The binder covers a mostly helical face of an HPt domain-containing protein from Alphaproteobacteria, where aromatic and aliphatic side chains lie among charged ones. The binder itself is a helical miniprotein of 93 residues.

Target sequence: MKVRLSLNQRYGVYLENDPMPHHPSPIDHTHLDNFTGGDKALQDEVIDIFIKNAPNYFAALETSSPQDWRTALHRLKGAARSIGAKPLALLAQTAEKAEPKDYEAHRCALRQEIARLKSTIAR

Starting binder: SEEEFRQRVIKQTKEAQALGEELLKMALEITKRRGEPAEGLRAIKHILKVLQEILDIVQNDPEVDLEEAEGAVKTRGDFLEVLKEWLKEEEKK

Predicted structure:
């Protein structure tokens, strides 16, 4: 039996080796439209700044300290929510509660979602 | 009461404005030092314009939806906190 997707839907984690049957957009553009008053150039600028800062979030996740881990994930969650990156925010929220033995699995899931976000908005 | 709620929204808006003005000053200093616009400068200016529009409406329109105004202010305040972290990273470079 494949890993049950429904066990992880509550936490926003999908089976890494299977395509998800419901694949939400990496970014909620309705959120960005409402926030920016429809200014597309401003939306692009905000997304670009987030992408430029993504390495800093991942550098902070290279830790074995639960306190540093939770702080880094809380920051990533807040940034993701601000740009409407709701799947990423859910992954960060789930990872925030993880035990150290699971940190690498969560780093992997977060890297995959960031890559998905980048490829969707690549120019 | 409605008047107490109105005063609370006014206070929250002014607090968000103060944060936005702090960030604007920081972004302008980065811009001056680097000779090119700091990242987020346009976003900060946009947010400050919207906050002032909200403040004006909350102070002068007795029919304003205070719950909606509070939500709009909170959303922008949360984003300003995120922008603060991004500007601090840019300042280091």
């Amino acid at each position: 039996m494949k890993v049950r997707l429904s066990l992880n839907q509550r936490y926003g984690v999908y089976l890494e080796n299977d395509p998800m049957p419901h694949h939400p957009s990496p970014i909620d553009h309705t959120h960005l439209d409402n926030f920016t008053g429809g200014d597309k150039a401003l939306q692009d600028e905000v997304i670009d700044i987030f992408i430029k800062n993504a390495p800093n979030y991942f550098a902070a996740l290279e830790t074995s300290s639960p306190q540093d881990w939770r702080t880094a994930l809380h920051r990533l969650k807040g940034a993701a929510r601000s740009i409407g990156a709701k799947p990423l925010a859910l992954l960060a929220q789930t990872a925030e509660k993880a035990e150290p033995k699971d940190y690498e699995a969560h780093r992997c899931a977060l890297r995959q979602e960031i890559a998905r976000l980048k490829s969707t908005i690549a120019r | 009461s409605e008047e107490e709620f109105r005063q609370r929204v006014i206070k929250q808006t002014k607090e968000a404005q103060a944060l936005g003005e702090e960030l604007l000053k920081m972004a302008l200093e980065i811009t001056k030092r680097r000779g090119e616009p700091a990242e987020g400068l346009r976003a900060i200016k946009h947010i400050l314009k919207v906050l002032q529009e909200i403040l004006d409406i909350v102070q002068n329109d007795p029919e304003v939806d205070l719950e909606e105004a509070e939500g709009a202010v909170k959303t922008r305040g949360d984003f300003l906190e995120v922008l603060k972290e991004w500007l601090k990273e840019e300042e280091k470079k």

Every structure here is a model, and every verdict on binding comes from a computed assessment of the interface, not a measurement. Mutations always refer to the binder, and each variant is compared with the working design, the best one so far.

## Variant 1: F79I

F79I lowers predicted affinity. Binder Phe79, on helix 3, rests against target Phe35, Val46 and Ser82. Isoleucine keeps Phe35 and Ser82 but loses Val46, which suggests that a shorter, branched side chain cannot span this largely hydrophobic patch.

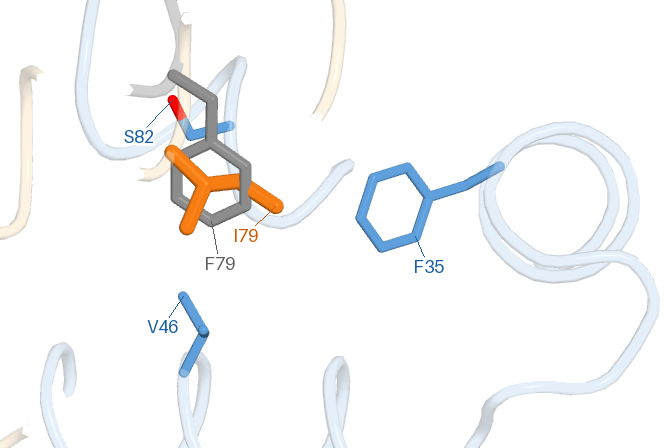
F79I beside target Phe35, Val46 and Ser82, with the old side chain gray, the new one orange and target residues blue. Here and below, any dashes link polar atoms that lie close in one sampled model; the text counts only contacts that most of the models share.

## Variant 2: F79I + E89T

Computed binding goes down with F79I + E89T. The binder shifts, Ile79 retains only target Ser82, and binder Trp86 loses target Phe50 and Tyr57, although binder Val82 picks up Phe50. Position 89 is marginal as either residue, and nothing suggests that threonine makes up for the missing ring.

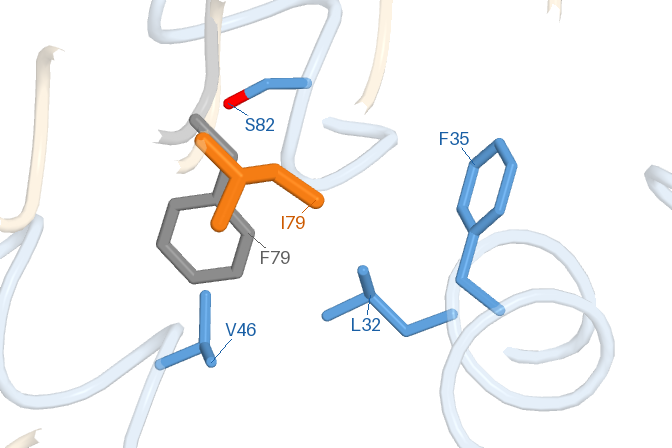
F79I near target Phe35, Val46 and Ser82, with the old binder superposed on the new pose.

## Variant 3: E22K + T31S

With E22K + T31S, predicted affinity increases. Both positions are on helix 1 and neither makes a lasting contact with the target before or after, so the contacts do not explain the gain. This becomes the working design.

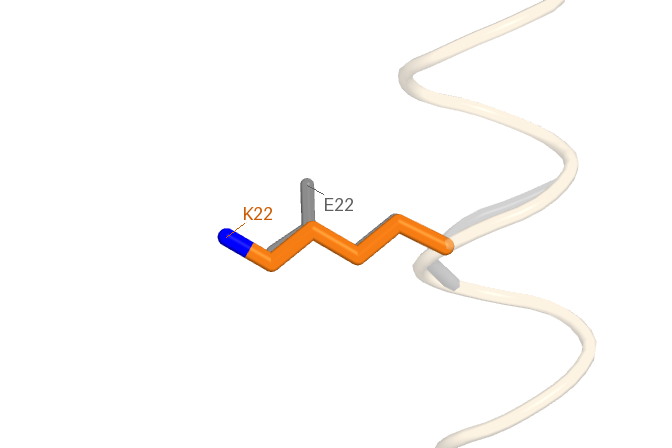
E22K, with the old binder superposed on the new pose and no target residue near enough to show.

## Variant 4: R42F + V82S

R42F + V82S is predicted to be very harmful, and the binder can no longer be placed reliably. Binder Arg42, on helix 2, had formed salt bridges with target Asp39 and Glu45 and leaned on Leu42, while binder Val82 had touched target Ala79. Losing either the charge or the nonpolar contact could contribute.

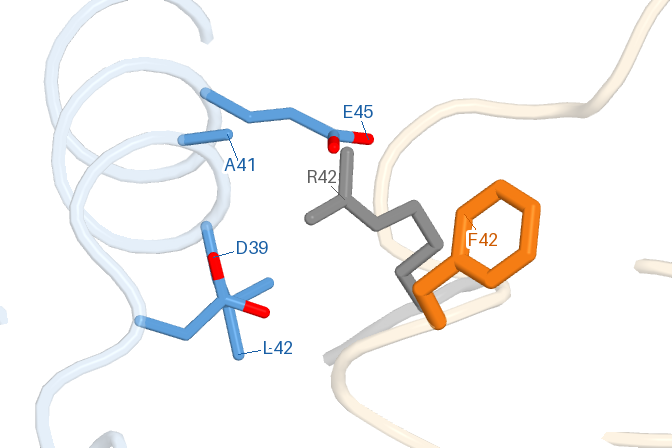
R42F near target Asp39, Leu42 and Glu45, with the variant overlaid on the earlier pose.

## Variant 5: A72L + F79L + E85D + E89K

Predicted affinity is much lower for A72L + F79L + E85D + E89K, with no trustworthy model of the complex. Binder Ala72 and Glu89 were peripheral, and Glu85 paired with target Arg75. Given variant 1, losing Phe79 is a reasonable suspect, but these changes cannot be separated.

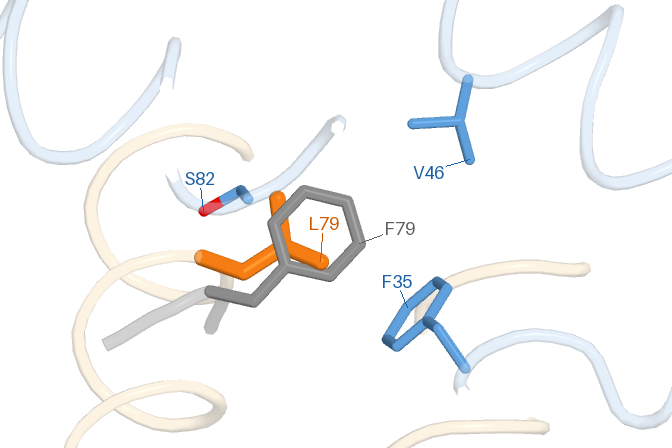
F79L beside target Phe35, Val46 and Ser82.

## Variant 6: G40P + R42A + A72T + E89K

G40P + R42A + A72T + E89K sends computed binding sharply down and leaves the pose uncertain. Alanine cannot make the salt bridges of binder Arg42, and proline may constrain the loop beside target Glu45 and Ile49. Positions 72 and 89 had only grazed the target.

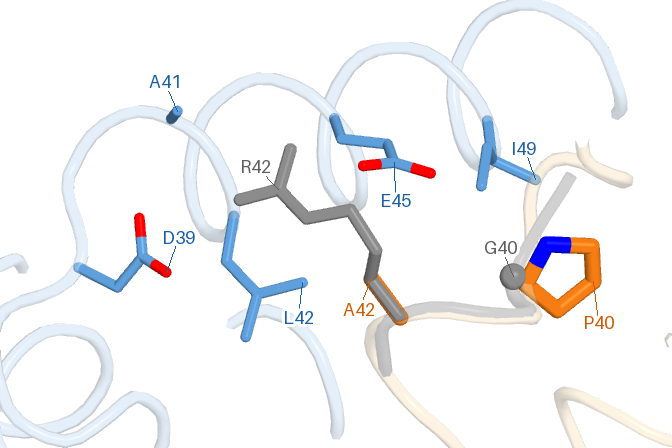
R42A and G40P near target Asp39, Glu45 and Ile49, with the variant overlaid on the earlier pose.

## Variant 7: R42L

R42L alone causes a large decrease in predicted affinity. Leucine lies against target Glu45, but both salt bridges and the contact with target Leu42 disappear. A new backbone hydrogen bond from binder Gly40 to Glu45 does not compensate. This acidic edge appears to prefer a long, positive side chain, which also fits variants 4 and 6.

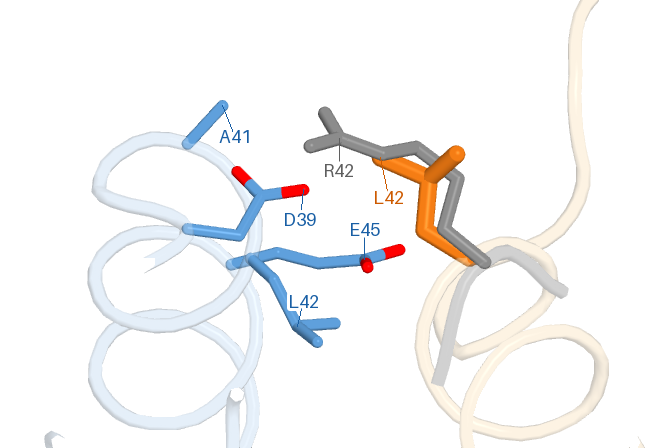
R42L beside target Asp39, Leu42 and Glu45.

## Variant 8: R76Y + D78M

Predicted affinity decreases with R76Y + D78M. Binder Arg76, on helix 3, hydrogen bonds to the backbone of target Tyr11 and Gly12 while lying against Tyr11 and Phe35. Tyrosine keeps much of this but trades the Gly12 bond for one to Phe35, and Met78 only brushes target Ser82, as aspartate did. Binder Arg42 and Thr75 also lose packing, so the cost may be spread out.

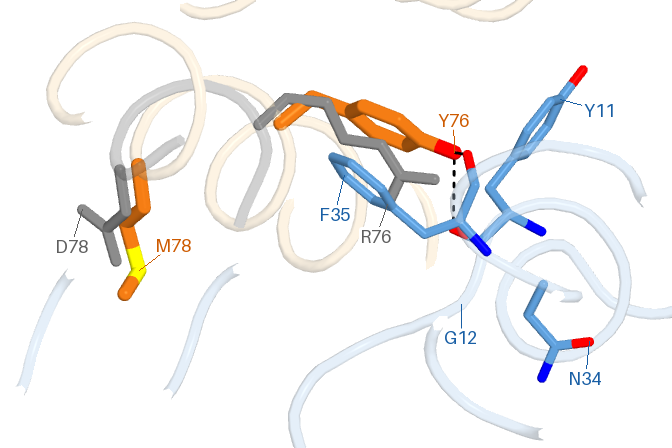
R76Y and D78M, with target Tyr11, Gly12 and Phe35.

## Variant 9: D61S + A69M + A72I + R76E

The combination D61S + A69M + A72I + R76E is predicted to be harmful. Binder Glu76 still touches target Phe35 but loses Tyr11 and the backbone hydrogen bonds, plausibly because a carboxylate cannot donate to carbonyls. Ser61 gives up a salt bridge with target Arg4, and the larger residues at 69 and 72 find no stable partner.

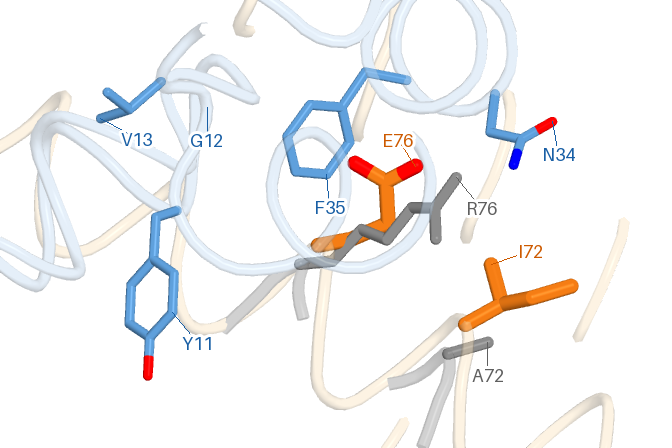
R76E and A72I near target Tyr11, Gly12, Val13 and Phe35.

## Variant 10: T13I + E85D + W86L + E91R

Computed binding goes up with T13I + E85D + W86L + E91R. Binder Trp86 had touched target Ile49, Phe50 and Asn53 and hydrogen bonded to Tyr57, whereas leucine keeps only Ile49. Asp85 preserves the salt bridge with target Arg75, and positions 13 and 91 stay off the interface.

Elsewhere on helix 3, Thr75, Arg76 and Asp78 gain contacts with target Ser82, Phe35 and Gly78, respectively, while helix 2 loses some packing. Helix 3 may sit better, but no single mutation can take the credit. All four are carried forward.

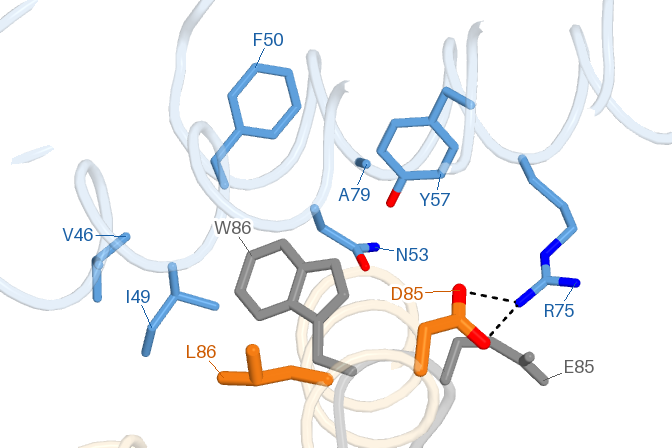
W86L and E85D with target Ile49, Phe50, Asn53, Tyr57 and Arg75.

## Variant 11: F79S + L83A

For F79S + L83A, predicted affinity falls steeply. In the working design, binder Phe79 reaches target Phe35, Val46, Ile49, Ser82 and Ile83, and serine holds on to just Phe35. Ala83 scarcely reaches Ile49, which leucine had covered. Shrinking both probably leaves the hydrophobic center underfilled.

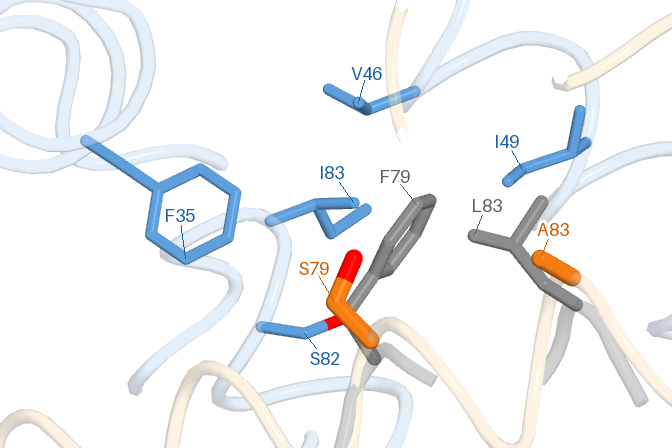
F79S and L83A beside target Phe35, Val46, Ile49, Ser82 and Ile83.

## Variant 12: E39H + G40N + R42Y + R76F

E39H + G40N + R42Y + R76F gives far lower predicted affinity and no dependable pose. It removes the salt bridges from binder Glu39 to target Lys52 and from binder Arg42 to target Glu45, and alters the loop glycine that also bonds to Glu45. Phenylalanine cannot supply Arg76's side-chain hydrogen bonds either. Any of these could matter.

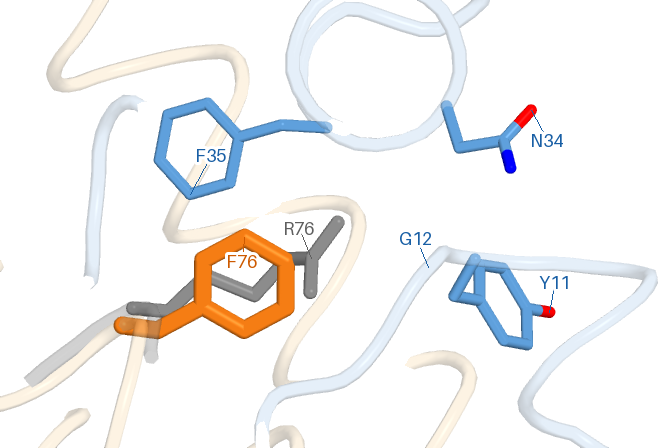
R76F near target Tyr11, Gly12 and Phe35, with the variant overlaid on the earlier pose.

## Variant 13: V64D

V64D is predicted to be harmless. This loop position loses its contact with target Leu7, while binder Ile47 regains one with target Phe35. The Leu7 contact seems dispensable, but with no gain the working design keeps valine.

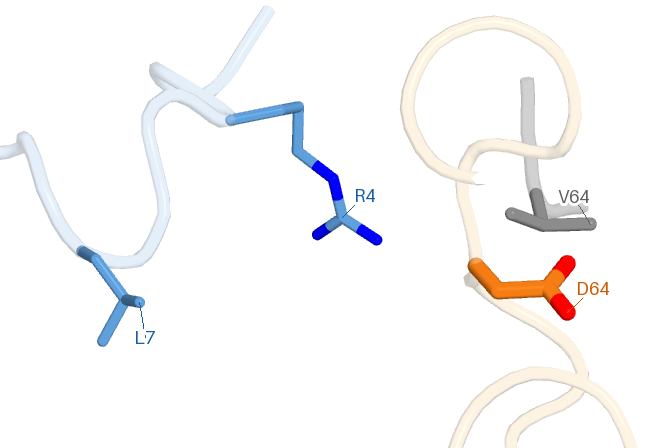
V64D near target Arg4 and Leu7.

## Variant 14: A72F

Computed binding is about the same with A72F. Alanine only skimmed target Gly12 and Val13, and the ring settles against Asn34. There is evidently room, but a polar partner may offer phenylalanine little. Ala72 stays.

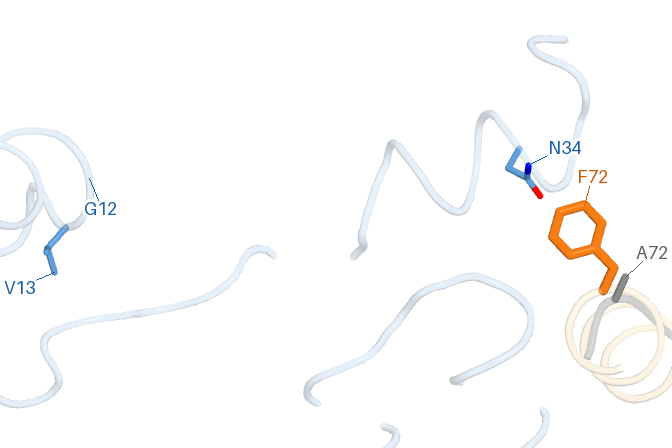
A72F beside target Gly12, Val13 and Asn34.

## Variant 15: L86F

L86F is predicted to be helpful. The ring keeps leucine's contact with target Ile49 and adds Lys52, probably along the nonpolar part of the lysine, while binder Glu39 gains contact with target Glu45. Phenylalanine thus beats leucine here, though it is never compared directly with tryptophan. Phe86 joins the working design.

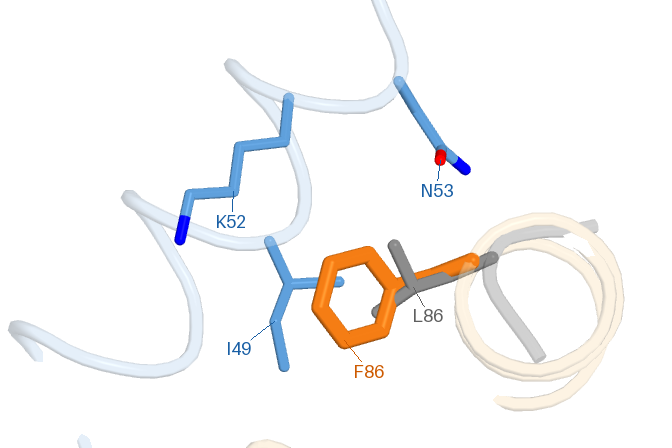
L86F beside target Ile49, Lys52 and Asn53.

## Variant 16: E68D

E68D leaves predicted affinity essentially unchanged. Binder Glu68 touches target Leu7 and hydrogen bonds to the backbone of Leu7 and Asn8, and the shorter aspartate loses all of that. Binder Ile47 again picks up target Phe35. As in variant 13, this edge seems to contribute little, and the mutation is not kept.

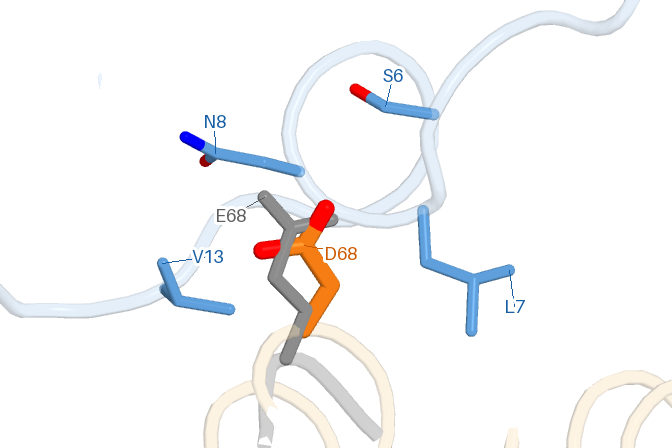
E68D near target Leu7 and Asn8.

## Variant 17: L41Y + R42Y + I54Y + F86S

Predicted affinity decreases greatly with L41Y + R42Y + I54Y + F86S. The binder shifts, and its positions 50, 53 and 54 all lose target Tyr11. Tyr41 finds no partner, and Tyr42 only grazes target Leu42, which arginine had rested against. Ser86 gives up the ring's hold on target Ile49 and Lys52. The damage probably has several sources.

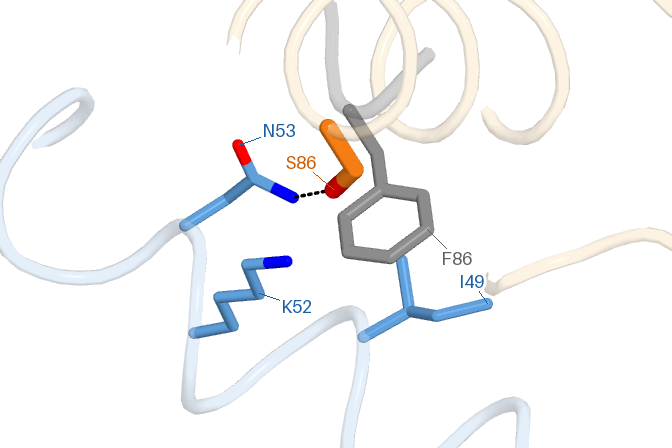
F86S beside target Ile49, Lys52 and Asn53.

## Variant 18: E39Q

With E39Q, computed binding holds about level. Binder Glu39 forms a salt bridge with target Lys52 but also sits near the negative Asp48. Glutamine hydrogen bonds to both and keeps the packing with Glu45 and Ile49, so the lost attraction and relieved repulsion may cancel. Glu39 is retained.

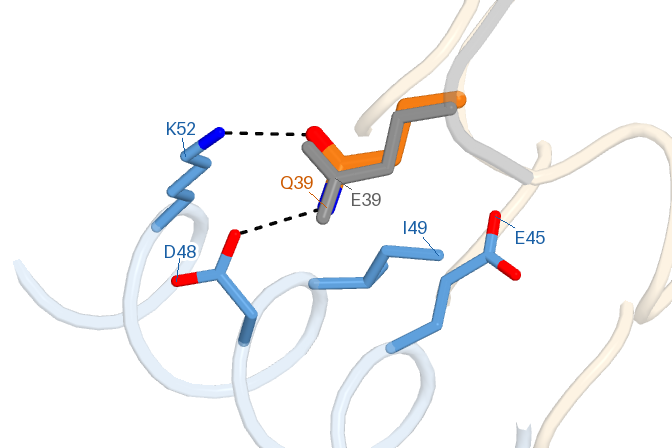
E39Q among target Glu45, Asp48, Ile49 and Lys52.

## What this target wants

The best design is variant 15, which carries T13I + E22K + T31S + E85D + W86F + E91R relative to the start. Its predicted affinity is much higher, and its interface is modelled with confidence.

Final binder: SEEEFRQRVIKQIKEAQALGEKLLKMALEISKRRGEPAEGLRAIKHILKVLQEILDIVQNDPEVDLEEAEGAVKTRGDFLEVLKDFLKEERKK

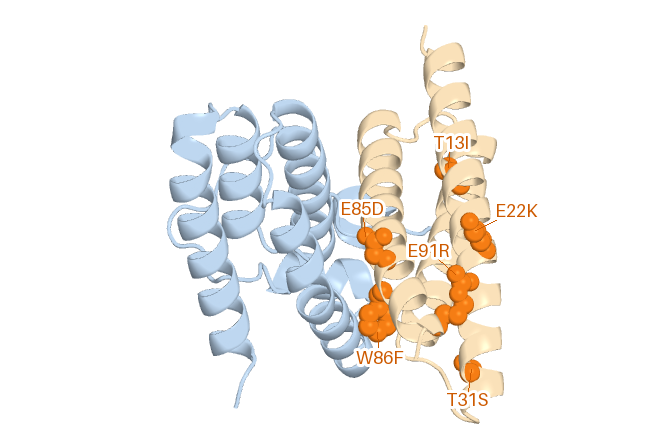
The final complex, with the target pale blue, the binder pale orange and side chains that differ from the start as orange spheres.

The predictions favor a well-filled hydrophobic center: binder Phe79 across target Phe35, Val46, Ile49 and Ile83, Leu83 against Ile49, and Phe86 against Ile49 and Lys52. They also favor arginine at binder position 42, beside the target's acidic edge, although its salt bridges do not persist in the final model. Arg76 appears to suit the backbone around target Tyr11, but it is only ever changed alongside other positions.

Binder positions 39, 64, 68 and 72 each tolerate the one substitution tested alone, so more contacts do not automatically mean better predicted binding. The changes to avoid, on these predictions, are shrinking Phe79, replacing Arg42 with an uncharged residue and, less certainly, removing Arg76 or putting small residues at 83 and 86.